# Tuning a nanobody against a four-helix bundle

The starting design is a 114-residue nanobody that sits against the helices of a four-helix bundle protein from the Patescibacteria group. The target sequence may be one domain of that protein.

Target: MIYDVTDPDVYNRAVKALKLVYNLEKQIPNSHFKLRVQLTSAAEGIPAHLAEGFAKRRFVKEWKRFLEIAMGSSDEVITHARVIEILAAHAQYIDKALCQKVIDEYKIISKQINKLRNNWIDYNKK

Starting nanobody: QVQLVESGGGLVQVGGSLRLSCVVSGSILILIRMGWYRQAPGKRREMVADIMLVGDTEYAGSVKGRFTISRDNAKKTSYLQMNNVKPEDTGVYYCRLKYLREYWGQGTQVTVSS

Computed backbone of the complex, before any changes:
Amino acid sequence: MIYDVTDPDVYNRAVKALKLVYNLEKQIPNSHFKLRVQLTSAAEGIPAHLAEGFAKRRFVKEWKRFLEIAMGSSDEVITHARVIEILAAHAQYIDKALCQKVIDEYKIISKQINKLRNNWIDYNKK
Amino acid sequence: QVQLVESGGGLVQVGGSLRLSCVVSGSILILIRMGWYRQAPGKRREMVADIMLVGDTEYAGSVKGRFTISRDNAKKTSYLQMNNVKPEDTGVYYCRLKYLREYWGQGTQVTVSS
């Protein structure tokens, strides 16, 4: 039984993945400030929603709702990173390889959140 | 509930140093991004510095090289070290936390005397 917000492997992965997002954020020029904020807000929302949902995991419907929100945020990171990748084709200082690293990492995060949601068993018999 | 409490403000001479602290209390499970903003009389509140849980920092251009943000995760505290202060650094300094929504402290006054 998991009793600590840091126990789920996906939570720790989402925190570590923020490094990739911040490295990409630094390459986005001020002319695309809105995209920069959207990328970082979506990425930072994932560990926050996972932590909130895990704290409420006795209520299976609430836990799964927060997992769905976190997965949606992960999919938003992927979507934003793909837009940035298109911009990289026209902007020499945006690293396309870093865009792909962000996309690949958050695809894994989305899959892990989905697996956690689908496999969660309520042992509480309430 | 969640509270942010700033301390360390006061009067400081031009070229001097001052250290601000912000303690977060209440039911916050993770402090991903902590920051400092300031507001001078008659001006809009502006970003000064942010520090992320993973150690990355961001600074306003006007303070880069003079101010340093740091954090102590065990104490749920962020620090703003203000060195080589200038008259334009005068203002109310606010601690900011973004966690699903924004939280702000009451502010602490910093006054730079010439």

Numbering runs sequentially along each chain, with no antibody scheme. Every structure and outcome here is a computed prediction, with no affinity measurements behind it.

All three binding loops reach the target. In CDR1, L29, I30 and I32 lie against the helices, and R33 forms a salt bridge with the target's E44. CDR2 gathers around the target's Y22, while Y99 and L100 of CDR3 meet its A48 and E52. Each variant is compared with the baseline, the best design so far.

## L29H, D56F and L100Y

The binder's L29 rests on target A51 and E52, and L100 on A48, H49 and E52. D56 lies against target K19 and Y22 and forms salt bridges with K19 and K26. Modeling suggests that with L29H, D56F and L100Y the binder keeps about the same affinity, so the baseline stays.

F56 trades the salt bridges for packing along target K19, Y22, N23 and K26. H29 adds A55, and Y100 hydrogen bonds to E52 but leaves A48. Gains and losses may cancel.

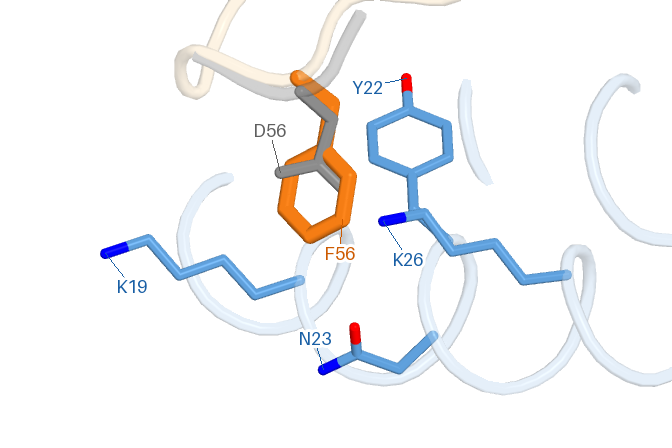
D56F beside target K19, Y22, N23 and K26, with the old side chain gray, the new one orange and target residues blue. Dashes in these pictures mark polar contacts in a single prediction; a bond that most other predictions lack is treated as absent in the text.

## I30P

The binder's I30 leans on target Y11. Probably, I30P leaves the nanobody binding less tightly, and it is set aside. No reliable pose emerges. Proline restricts the backbone and removes its amide hydrogen, which may distort CDR1.

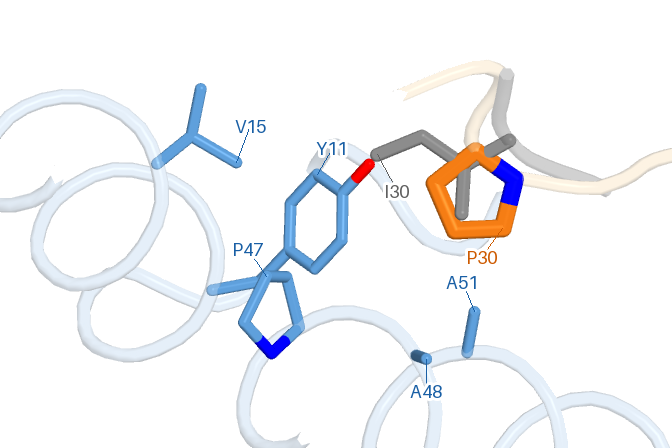
I30P with target Y11, P47, A48 and A51.

## Y99R

The binder's Y99 covers target A48 and E52 and hydrogen bonds to E52. Y99R is predicted to impair binding severely, and its placement is uncertain. Arginine could in principle pair with the glutamate, but a flexible, charged chain is probably a poor stand-in for a ring lying over alanine.

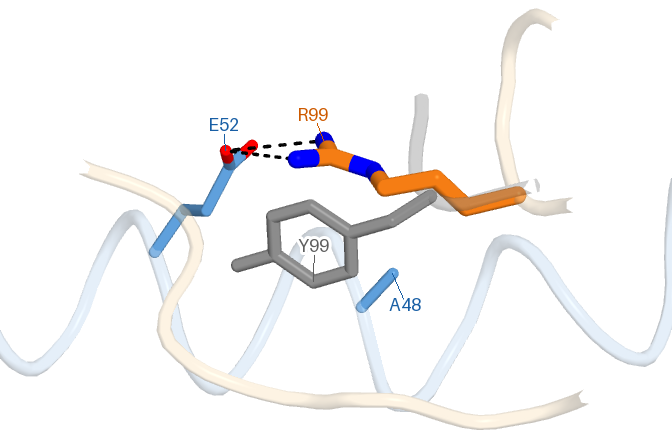
Y99R with target A48 and E52.

## I30V

I30V trims a carbon from the binder side chain touching target Y11. The predicted interaction benefits, and this becomes the baseline.

V30 only grazes target Y11, P47, A48 and A51, so extra contact is an unlikely explanation. A smaller side chain that keeps the branch near the backbone may let the loop settle more comfortably.

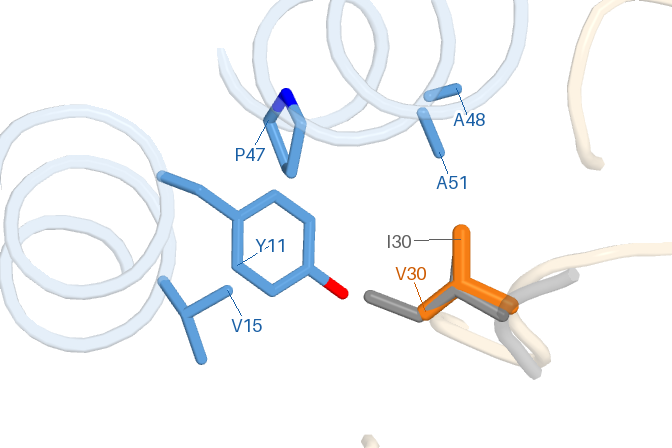
I30V among target Y11, V15, P47, A48 and A51.

## R33I, D56N and E58D

The binder's R33 pairs with target E44 and D56 with K19 and K26, while E58 sits near the like-charged E25. The prediction for R33I, D56N and E58D together is much weaker binding.

The variant finds no dependable pose. Removing the charges at 33 and 56 is a plausible cause, though the blame cannot be divided.

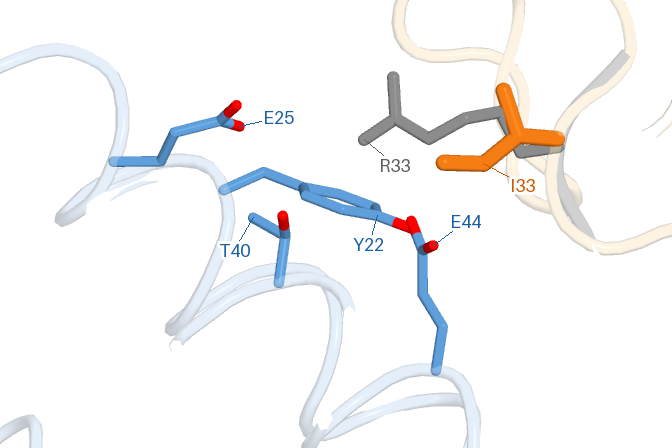
R33I near target Y22, E25, T40 and E44, with the variant laid onto the baseline's pose.

## I32L

The binder's I32 nestles against target E44 and P47. With I32L, the nanobody is expected to stick far worse than the baseline.

L32 keeps those neighbors and adds A48, so the contacts don't explain the drop. Isoleucine's particular branching may matter for the fit or the loop's shape.

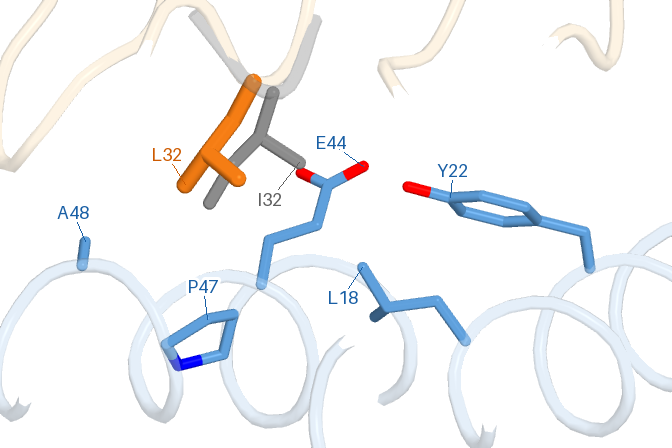
I32L with target L18, Y22, E44, P47 and A48.

## L29F, L31M and L100I

The binder's L29 touches target A51 and E52, L31 has no steady partner, and L100 meets A48, H49 and E52. In the models, L29F, L31M and L100I bring a large gain in affinity, and all three enter the baseline.

F29 lies across target E52 and A55, M31 stays unengaged, and I100 keeps the leucine's partners. The binder's L53 also reaches target V15. A broad ring covering the helix is an appealing explanation, but no substitution is tested alone.

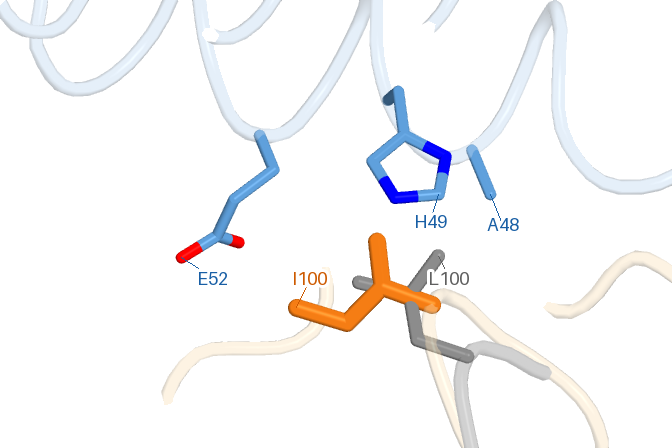
L100I against target A48, H49 and E52.

## Y99F

Y99F removes only the binder hydroxyl that bonds to target E52, keeping the ring that lies on A48. It probably leaves the nanobody binding far less tightly, and no convincing pose is found. Together with Y99R, this suggests the site needs both the ring and its hydrogen bond donor.

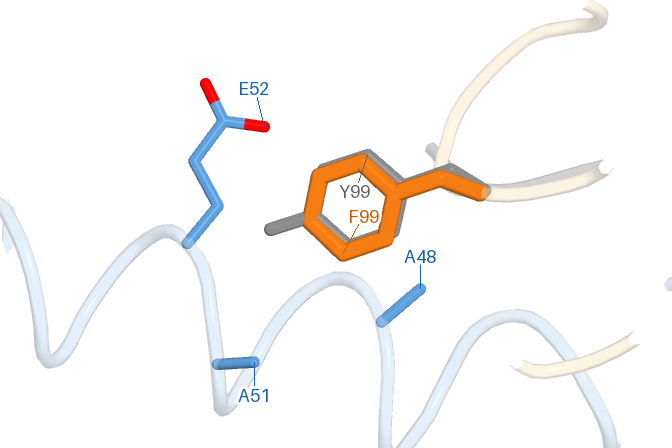
Y99F with target A48, A51 and E52.

## V30P, R33K and D56Y

The binder's V30 brushes the patch around target Y11, R33 pairs with E44, and D56 bridges K19 and K26 beside Y22. V30P, R33K and D56Y are computed to impair binding badly.

The pose is unresolved. Proline has already fared poorly at 30, but lysine's shorter reach and the loss of aspartate's charge could contribute.

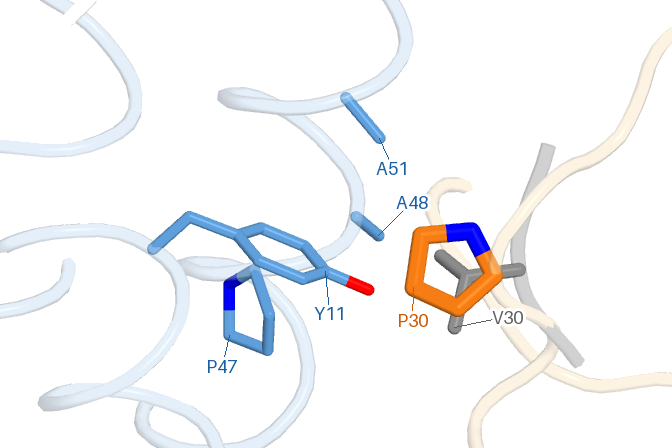
V30P near target Y11, P47, A48 and A51, with the variant laid onto the baseline's pose.

## I100P

The binder's I100 sits on target A48, H49 and E52. The modeled interaction suffers greatly with I100P.

P100 keeps A48 and H49 but no longer reaches E52, and neighboring Y99 stops packing on E52 too. Proline likely reshapes CDR3 enough to loosen its hold on that glutamate.

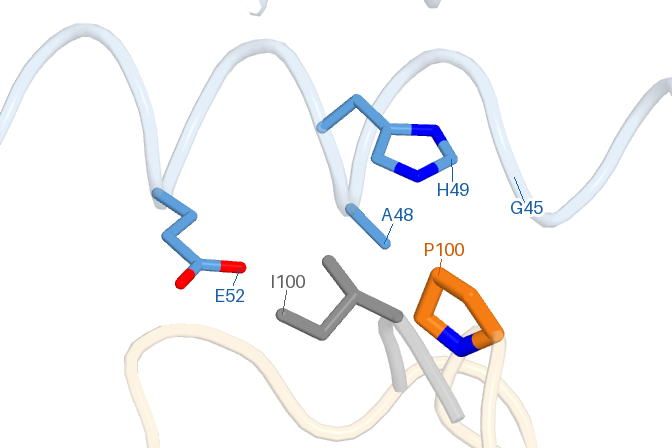
I100P with target G45, A48, H49 and E52.

## V30L, V54M and D56S

The binder's V30 skims the Y11 patch on the target, V54 fits against V15, K19 and Y22, and D56 pairs with K19 and K26. The predicted call on V30L, V54M and D56S is sharply reduced binding.

No trustworthy pose results. The longer side chains may crowd sites suited to valine, while serine gives up the salt bridges.

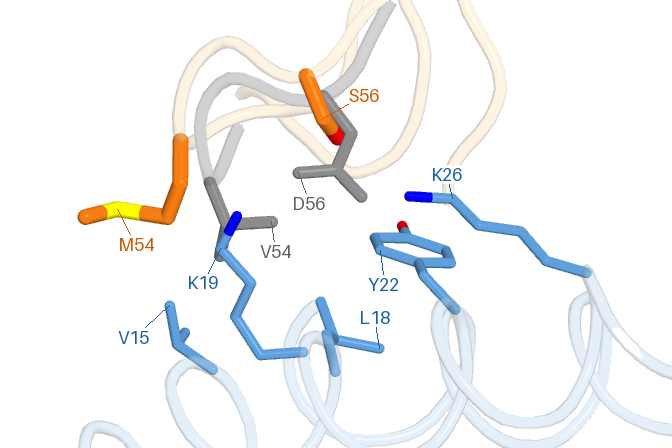
V54M and D56S near target V15, K19, Y22 and K26, with the variant laid onto the baseline's pose.

## K98R, I100L and E102Y

The binder's K98 hydrogen bonds to target S41, I100 touches A48, H49 and E52, and E102 has no steady contact. Bearing K98R, I100L and E102Y, the nanobody is predicted to stick better, giving a new baseline.

R98 bonds to both the side chain and backbone of target S41 and lies along E44. L100 keeps the same partners, and Y102 just reaches E44. Meanwhile the binder's D56 lets go of Y22 and K26. Arginine's extra donors and the removal of an acid near E44 may both help.

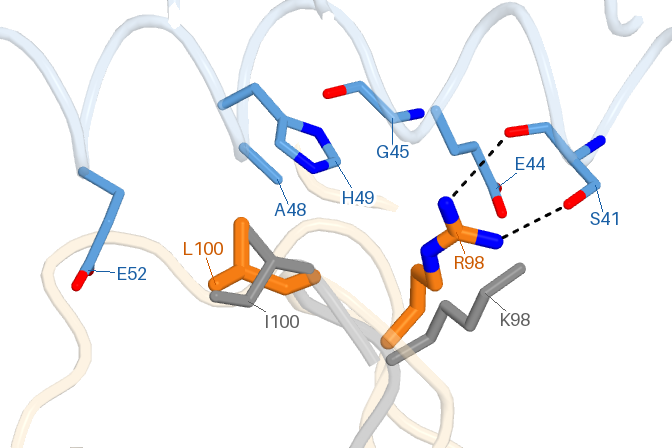
I100L and K98R with target S41, E44, A48, H49 and E52.

## R33L, V54D and Y99V

The binder's R33 pairs with target E44, V54 rests on V15, K19 and Y22, and Y99 holds A48 and E52. Modeling points to a large loss of affinity upon R33L, V54D and Y99V.

There is no settled pose to inspect. Losing a salt bridge, putting a charge on a largely nonpolar patch and removing the tyrosine could each hurt.

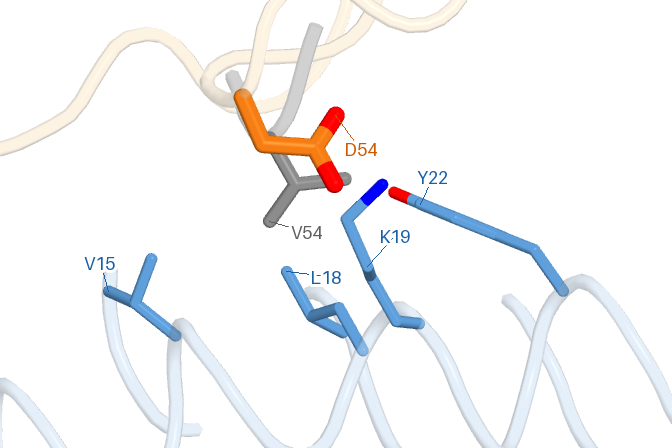
V54D near target V15, L18, K19 and Y22, with the variant laid onto the baseline's pose.

## D56E

The binder's D56 now pairs only with target K19. D56E probably leaves binding about as tight, and the baseline keeps aspartate. E56 pairs with K26 instead, apparently exchanging one lysine for an equally useful one.

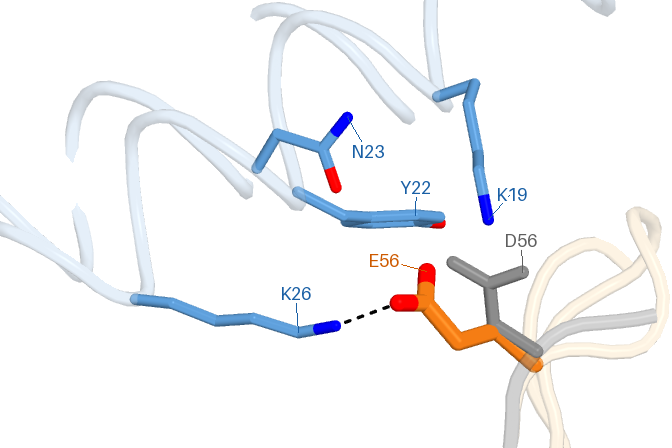
D56E with target K19, Y22, N23 and K26.

## F29L, E58K and L100G

The binder's F29 covers target E52 and A55, E58 is near E25, and L100 meets A48, H49 and E52. F29L, E58K and L100G are expected to weaken binding greatly.

The variant cannot be placed with confidence. Lysine might complement E25, but any benefit is probably swamped by lost packing at 29 and 100.

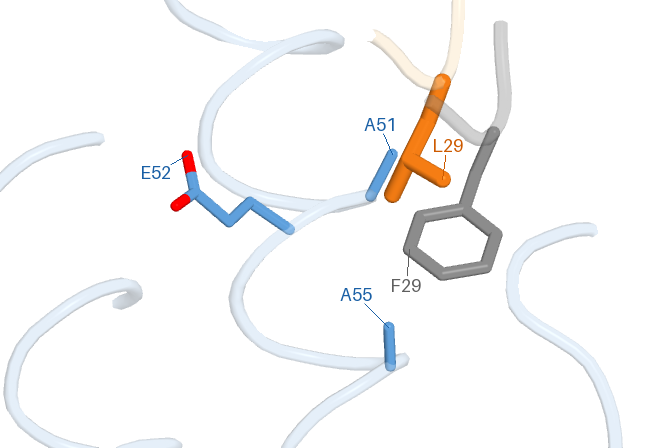
F29L with target A51, E52 and A55.

## I32R

The binder's I32 is tucked against target E44, P47 and A48. With I32R, the predicted interaction suffers heavily, and no clear pose remains. Despite the nearby glutamate, this site seems selective for shape, as the leucine result also suggests.

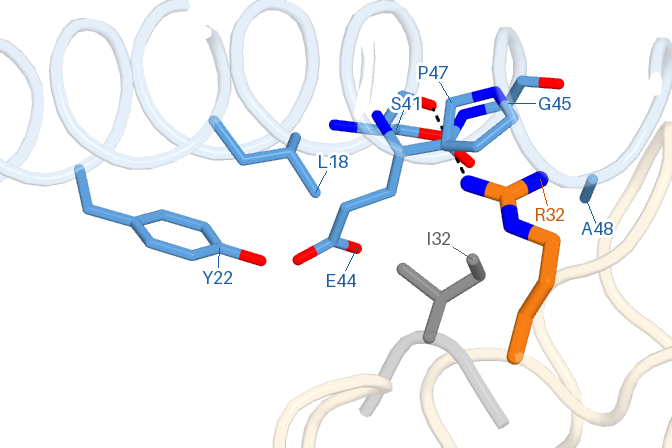
I32R among target Y22, S41, E44, P47 and A48.

## Y102E

The binder's Y102 makes only glancing contact with target E44. Restoring glutamate with Y102E is predicted to reduce binding strongly.

E102 has no steady partner. The binder's R98 gains a bond to T40 and a salt bridge with E44, but loses its S41 backbone bond and its packing on E44. Tyrosine may help position R98, and glutamate may also be repelled by E44.

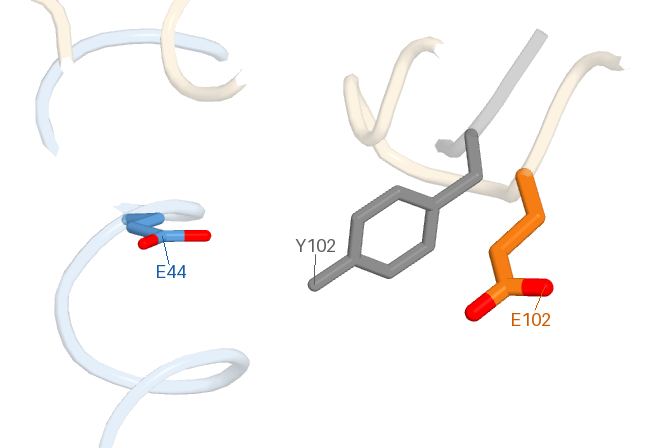
Y102E beside target E44.

## F29W, R33K and Y102S

The binder's F29 lies on target E52 and A55, R33 pairs with E44, and Y102 brushes E44. Carrying F29W, R33K and Y102S, the nanobody is modeled to stick far worse than the baseline.

W29 adds target A51, but K33 leaves E44 for Y22, and S102 has no steady contact. R98 pairs with E44 and loses its bonds to S41. That rearrangement plausibly outweighs the larger ring.

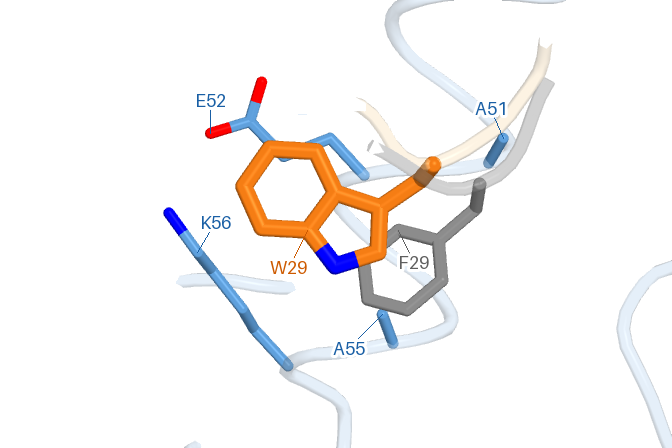
F29W with target A51, E52, A55 and K56.

## S27Y, F29R and I32M

The binder's S27 grazes target E52, F29 covers E52 and A55, and I32 meets E44, P47 and A48. Modeling suggests that S27Y, F29R and I32M cost much of the affinity.

Y27 still only grazes E52, R29 adds target Y3 and A51, and M32 loses A48. New salt bridges appear elsewhere, but R98 comes away from S41 and E44. Replacing I32 is a reasonable suspect, given its record in single substitutions.

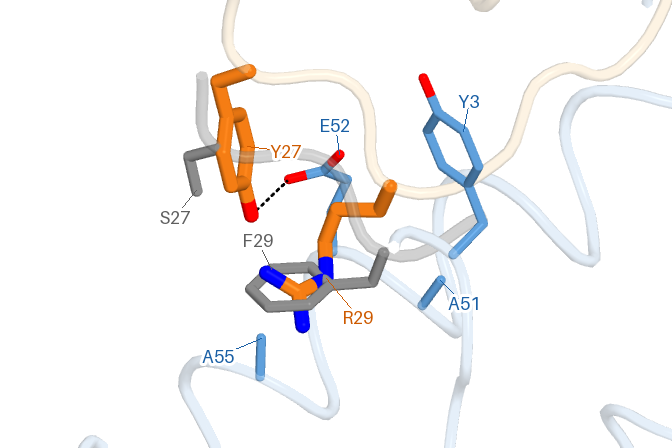
F29R and S27Y with target Y3, A51, E52 and A55.

## The resulting design

The best design is the baseline set by K98R, I100L and E102Y. Relative to the start it carries L29F, I30V, L31M, K98R and E102Y, with position 100 back at leucine. It is predicted to bind far better than the starting nanobody, with a confidently modeled interface.

Final nanobody: QVQLVESGGGLVQVGGSLRLSCVVSGSIFVMIRMGWYRQAPGKRREMVADIMLVGDTEYAGSVKGRFTISRDNAKKTSYLQMNNVKPEDTGVYYCRLRYLRYYWGQGTQVTVSS

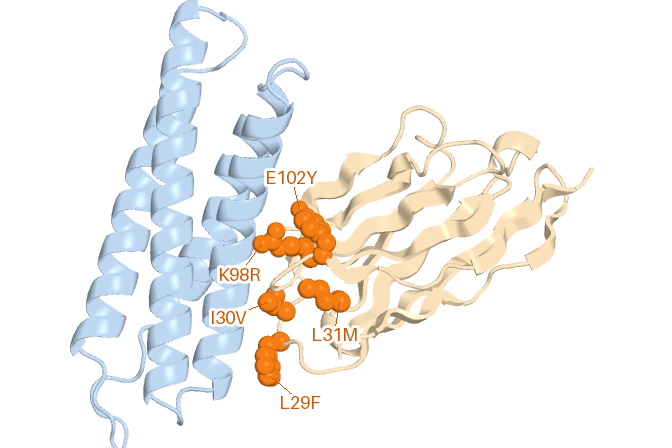
The final complex, with the target pale blue, the binder pale orange and side chains that differ from the start as orange spheres.

## What this target wants

The predictions favor close, largely nonpolar packing along the target's E44 to A55 stretch, secured by polar contacts. On the binder, that means isoleucine at 32, tyrosine at 99 with its hydroxyl on target E52, and leucine or isoleucine at 100. Valine is preferred at 30, and phenylalanine at 29 belongs to the combination with the largest predicted gain.

Around target S41 and E44, the favored arrangement is arginine at binder positions 33 and 98 with tyrosine at 102, though neither arginine is tested alone. In CDR2, M52, L53 and V54 cover the target's V15 and Y22 patch, and either acid at 56 can pair with a lysine.

The predictions argue against proline at 30 or 100, glutamate at 102, and even conservative swaps at 32 or 99. Arginine at those last two positions also fares badly, so an acidic target neighbor is not reason enough to add a positive charge.